The binder covers a long helical face of its target, an HTH arsR-type domain-containing protein, where a stripe of hydrophobic side chains runs between charged ones, along with a neighbouring patch of loops and strand. Every structure and binding outcome described here comes from computational prediction, and none has been measured.

Target sequence: MELRMINESSSEEILKDIKSTLEEIKAILVLLNQDRLEEMKKRLLPEGSVKKQIYDLCDGTKTTTEMAQIIGKTESYVRSYLSILRRQGLVRSVKKDGKLLHEQIF

Starting binder: SDDDDDDDDAEARRRAVLAALDEFEREFNRVMARLADESDDDNSSIIDDIREEGRYLFRLARLLVNDAVRRQ

Structure prediction before any mutation:
Amino acid sequence: MELRMINESSSEEILKDIKSTLEEIKAILVLLNQDRLEEMKKRLLPEGSVKKQIYDLCDGTKTTTEMAQIIGKTESYVRSYLSILRRQGLVRSVKKDGKLLHEQIF
Amino acid sequence: SDDDDDDDDAEARRRAVLAALDEFEREFNRVMARLADESDDDNSSIIDDIREEGRYLFRLARLLVNDAVRRQ
């Protein structure tokens, strides 16, 4: 088996490169479709809505609790909107250092 | 006979793109499952990350393809 010649450090580097490549492809897709995505956001995220406020807070650094504190709502309230935003493909939730953080997909 | 117009061509192209995305997603998942099977436990976290990135990439691509239909 020729593949077993790759050590764990080399394998981890290849996997990190694959992850980075997928992220770059996503970024290019967003750039190529920027006008369409902005139109979609306007349609799904009405100005002045709490849904938009929560979306705008999804920068990859805040937990549900922190978002709730910032907008003056309960965690349950914020969690309901995050669920909607995830189903619509606007937000993803990522576990980092034992925390569940939320970030915009585009 | 009736002539096809640009709308029929666009719809056929859209269906072809969706079919290609479905096939690519199936192949991607097949490869990732094999990779998870063949890799050490130390790599399970990054493999999960790659699968998650792929899932959201495919979802974004489908949103864009389907939104083009809704524009009309």

The binder's second helix makes most of the contacts. Its I46, I47 and I50 gather around the target's L15, while its L57, L60 and L64 follow the stripe past the target's I25 and L29. Edits always refer to the binder, and each variant is made from, and compared with, the best design so far.

L64K+D67N is predicted to diminish binding sharply. L64 lies against the target's L29, N33 and L37, and D67 forms a salt bridge with the target's R43. The variant cannot be placed reliably, so its contacts are unknown. Putting a charge into a hydrophobic patch and removing an ion pair could each be costly. The starting design stays.

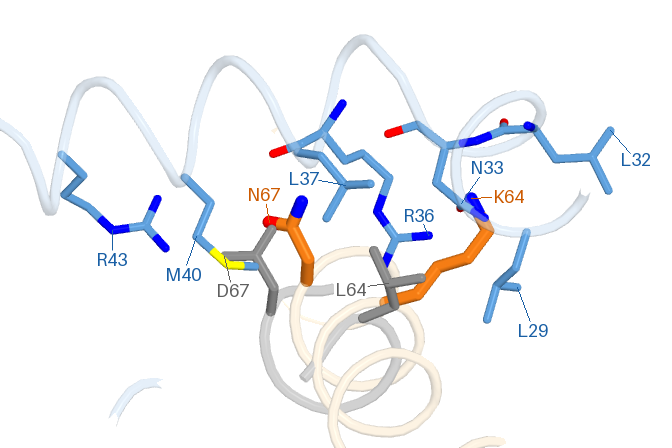
L64K+D67N laid onto the earlier pose near the target's L29, N33, L37 and R43, with old side chains gray, new ones orange and target residues blue. Each close-up shows one of several predicted models, with close polar atoms joined by dashes; the description keeps to bonds found in a majority of the models.

With A61V+V65A, predicted binding is essentially unchanged. Position 61 only grazes the target's L29 as either alanine or valine, and shortening V65 gives up a faint contact with the target's R36. Both positions seem peripheral, and neither edit is kept.

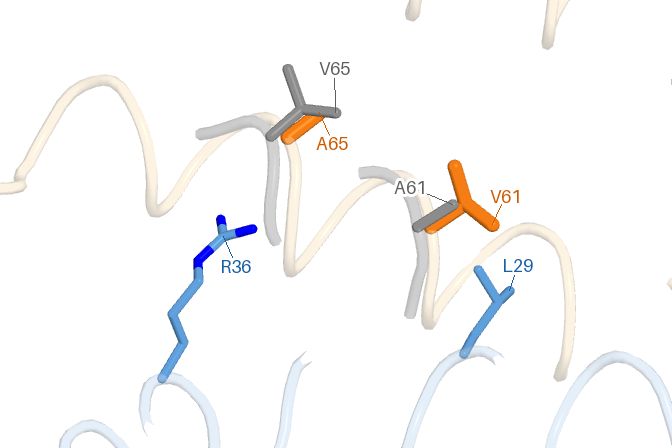
A61V+V65A beside the target's L29 and R36.

E53L+R59P+L64I is predicted to diminish binding and is set aside. Beforehand, E53 pairs with the target's R92, and R59 hydrogen bonds to the backbone of the target's R86 and R87. No dependable pose emerges afterwards. Proline is a natural suspect, since it lacks the amide hydrogen that a helix needs, but the effects of the edits cannot be separated here.

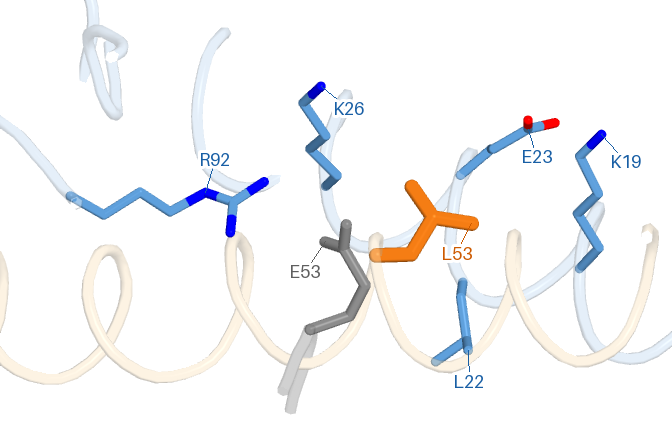
E53L among the target's K19, L22, E23, K26 and R92.

On its own, L64I is predicted to boost binding. Isoleucine keeps the contacts with the target's L29 and N33 but loses those with L37 and R36, while the binder's D67 settles against that arginine. A side chain that branches close to the backbone may fit this spot more snugly. The edit is carried forward, and the previous loss now looks attributable to its companions.

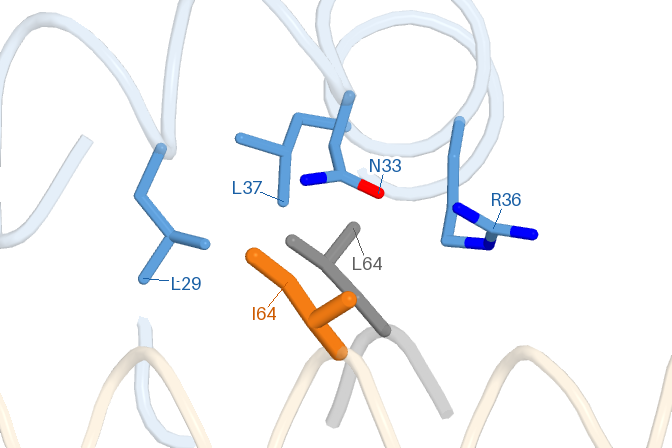
L64I with the target's L29, N33, R36 and L37.

A steep drop in binding is predicted for D40M+E53P. D40 sits in a loop near the target's R4 and E8, while E53 forms salt bridges with the target's K26 and R92. The variant has no trustworthy placement and is discarded. Again a proline enters the main binding helix, a plausible cause, though D40M may contribute.

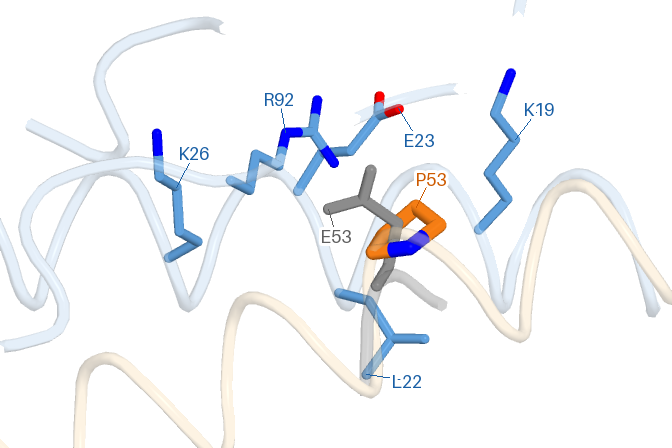
E53P near the target's L22, E23, K26 and R92.

R59Q+D67E is predicted to boost binding, and both edits are kept. Glutamine trades arginine's hydrogen bond to the backbone of the target's R86 for light contact with R86, G89 and I105. The longer E67 still rests on the target's R36 and M40 and pairs with R43, although its salt bridge to R36 is gone. Removing a positive charge beside an arginine-rich patch may help, but the contacts do not clearly explain the gain.

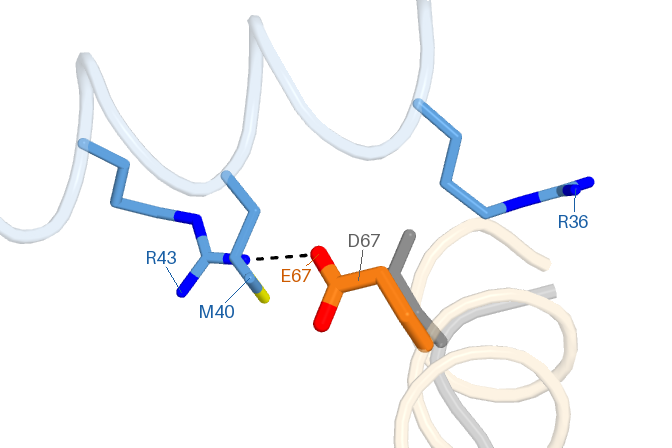
D67E alongside the target's R36, M40 and R43.

The prediction for R13I+S45G+I46L is a boost in binding. Positions 13 and 45 have no lasting contact with the target before or after. L46 stays on the target's L15 and K16 but leaves K19, and the binder's L35 lets go of L15. Leucine generally suits a helix better than isoleucine, yet no single edit can be credited. All three join the best design so far.

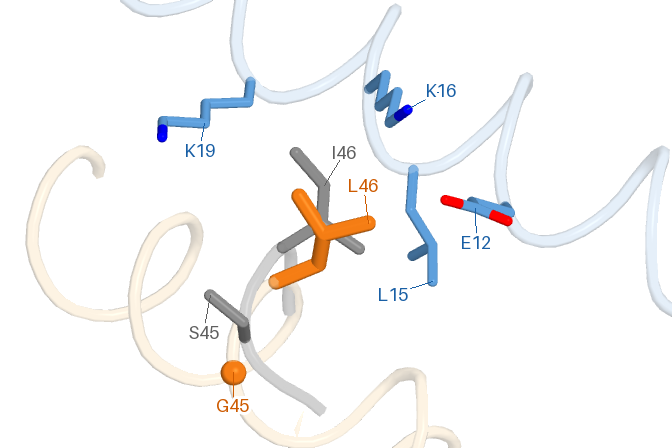
I46L and S45G near the target's E12, L15, K16 and K19.

I64M is predicted to diminish binding greatly, so isoleucine stays. Methionine touches the same target residues, L29 and N33, leaving the contacts with no explanation to offer. With isoleucine ahead of leucine, and methionine well behind isoleucine, this site appears to favor a compact, branched shape over a long, flexible one. Hydrophobicity alone seems insufficient.

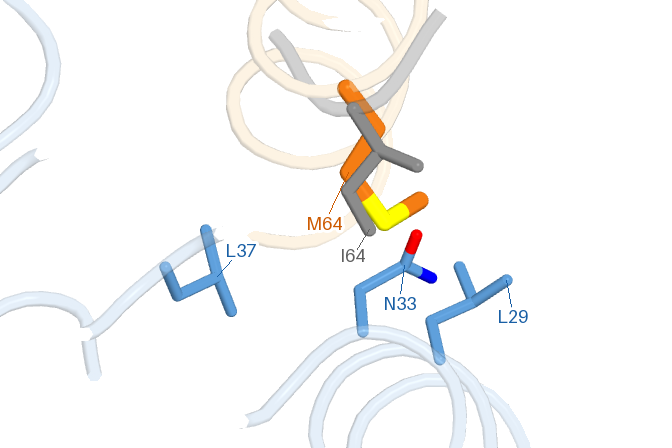
I64M against the target's L29, N33 and L37.

Replacing a charge through E53M is also predicted to diminish binding. Glutamate touches the target's L22 and pairs with R92, despite lying close to the like-charged E23. Methionine spreads over the target's K19, L22 and E23 but gives up the salt bridge. A bulky nonpolar group may be a poor match for such charged surroundings, and E53 is retained.

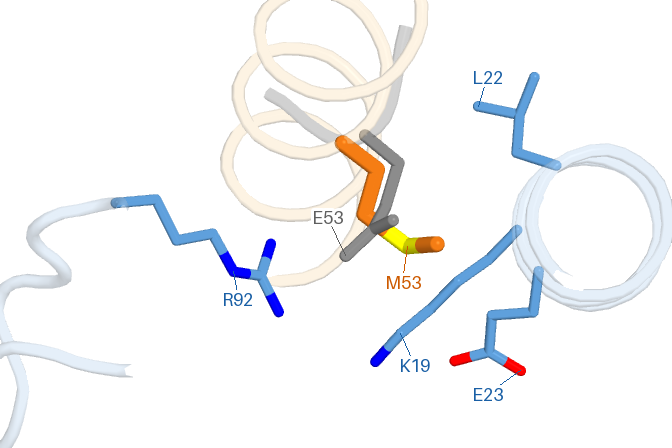
E53M amid the target's K19, L22, E23 and R92.

For A68D+R70P, predicted binding diminishes. D68 turns a simple contact with the target's R36 into a salt bridge, while P70 loses arginine's contact with the target's R43. Elsewhere, I64 slips off the target's L29 and Q59 off G89. The new ion pair apparently fails to offset the lost packing, and the variant is dropped.

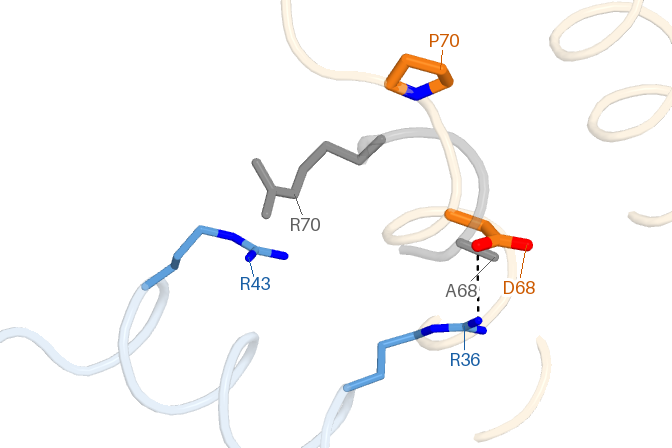
A68D+R70P next to the target's R36 and R43.

R14A+Y56S is predicted to boost binding. Position 14 makes no steady contact either way. Y56 lies across the target's K26, R92 and I105; the much smaller serine keeps a hydrogen bond to K26 and still touches I105. Meanwhile, E53 regains a salt bridge with the target's K26, and L46 reaches E12. Removing the ring may let the helix seat better, although R14A could also matter. Both edits are carried forward.

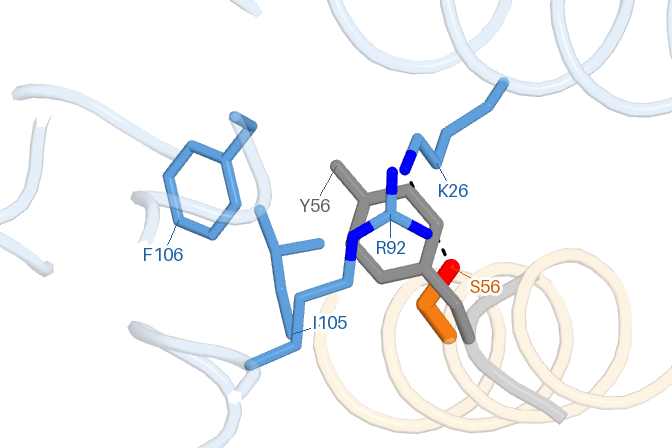
Y56S with the target's K26, R92, I105 and F106.

N66K leaves predicted binding about where it was. Neither side chain engages the target, which probably explains the tolerance. The binder's E52 picks up a salt bridge with the target's R92, without evident benefit, and the edit is not adopted.

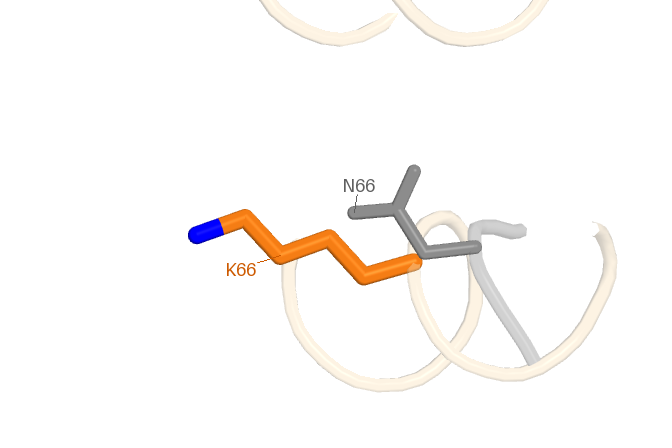
N66K, with no target residue close enough to be drawn.

Little changes in predicted binding with S39V+E52D. V39 brushes the target's L15, which serine did not, and D52 exchanges packing against the target's R92 for a backbone hydrogen bond. L60 also loses touch with the target's K26. These small shifts may cancel, and the best design so far stands.

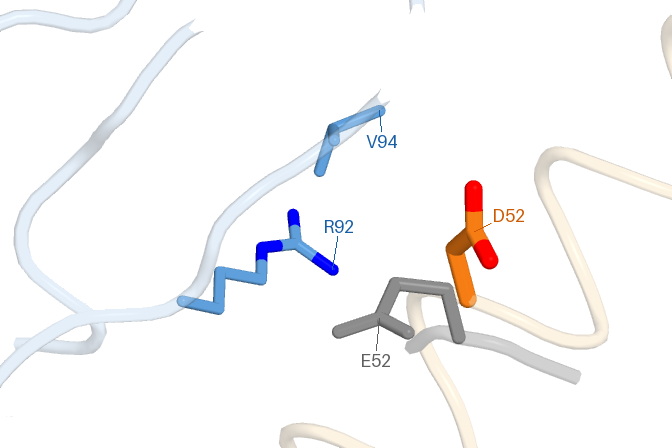
E52D near the target's R92 and V94.

D40N+E52A+Q59F is predicted to diminish binding. N40 removes a like-charge pairing with the target's E8, and A52 makes a backbone hydrogen bond with R92. F59 leans on the target's Q88 and G89 but cannot make the hydrogen bond that glutamine now offers to the backbone of R86. S56 also loses its bond to the target's K26, and A68 its contact with R36. The lost hydrogen bonds are a possible cause, and the variant is rejected.

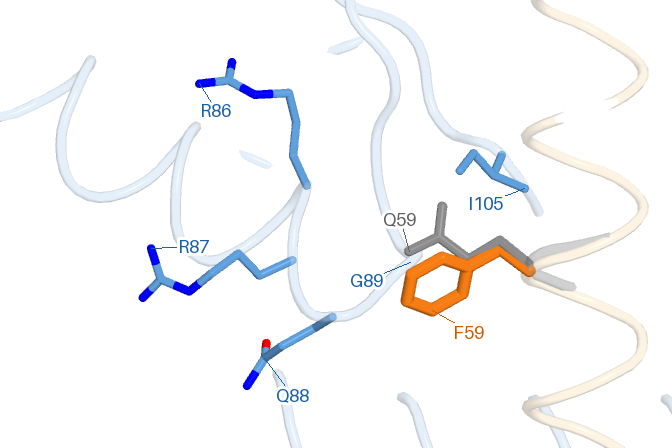
Q59F beside the target's R86, R87, Q88, G89 and I105.

D40P+D49E+E53A is predicted to make no real difference to binding and is not kept. P40 has no steady contact, and E49 preserves the salt bridge with the target's K19. A53 still touches the target's L22, shedding both the salt bridges to K26 and R92 and the repulsion from E23, while the binder's E52 takes over the pairing with R92. Glutamate at 53 thus seems dispensable in this setting, suggesting that methionine's trouble involves its bulk as well as its lack of charge.

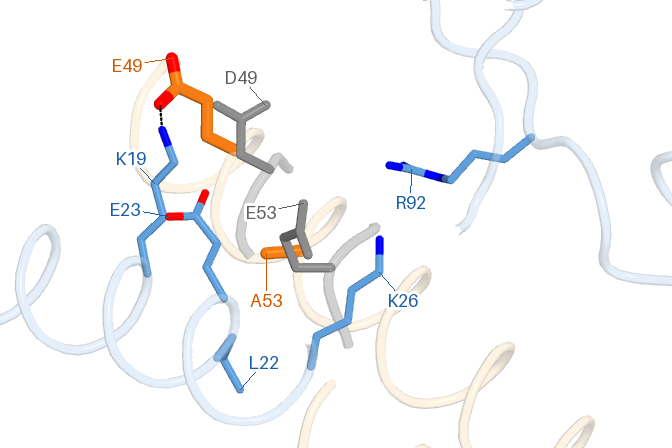
E53A and D49E among the target's K19, L22, E23, K26 and R92.

Predicted binding holds level with N43L+I50V+E52D. Position 43 shifts from the target's L15 to E12, the shorter V50 keeps L15 and K19 but loses I18, and D52 again makes a backbone hydrogen bond with R92. This end of the interface appears to tolerate modest reshaping, and the edits are left out.

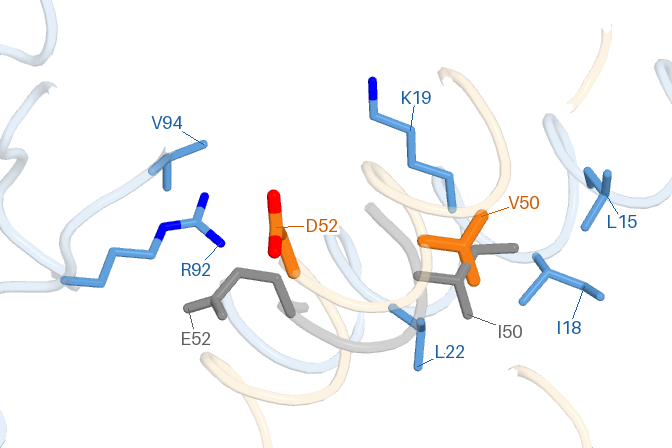
I50V and E52D with the target's L15, I18, K19 and R92.

The best design overall carries R13I+R14A+S45G+I46L+Y56S+R59Q+I64 in place of L64, together with D67E. It is predicted to bind far better than the start, with a confidently modelled interface.

Final binder: SDDDDDDDDAEAIARAVLAALDEFEREFNRVMARLADESDDDNSGLIDDIREEGRSLFQLARLIVNEAVRRQ

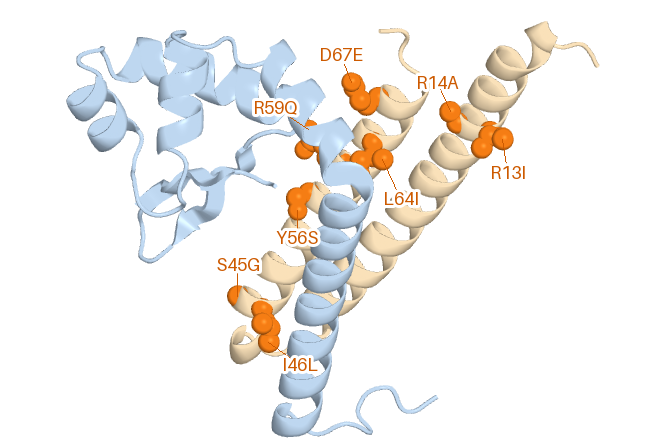
The whole final complex, with the target pale blue, the binder pale orange and side chains that differ from the start as orange spheres.

For this target, the predictions favor an unbroken helix laying aliphatic side chains along the hydrophobic stripe. The binder's L46, I47 and I50 cover the target's L15, F28 meets L22, L57 meets I25, and L60 reaches L37 and F106. The clearest single preference is isoleucine at binder position 64, against the target's L29 and N33.

Along the edges, the favored design places acids at 49, 53 and 67, facing the target's K19, K26 and R92, and R43 respectively, though alanine at 53 is tolerated in a variant where E52 pairs with R92. It also has a small polar residue at 56 and glutamine at 59, each introduced alongside another edit. The predictions argue against methionine at 53 or 64 and, less certainly because other edits came with them, against proline within the binding helix, lysine at 64 and an aromatic ring at 59.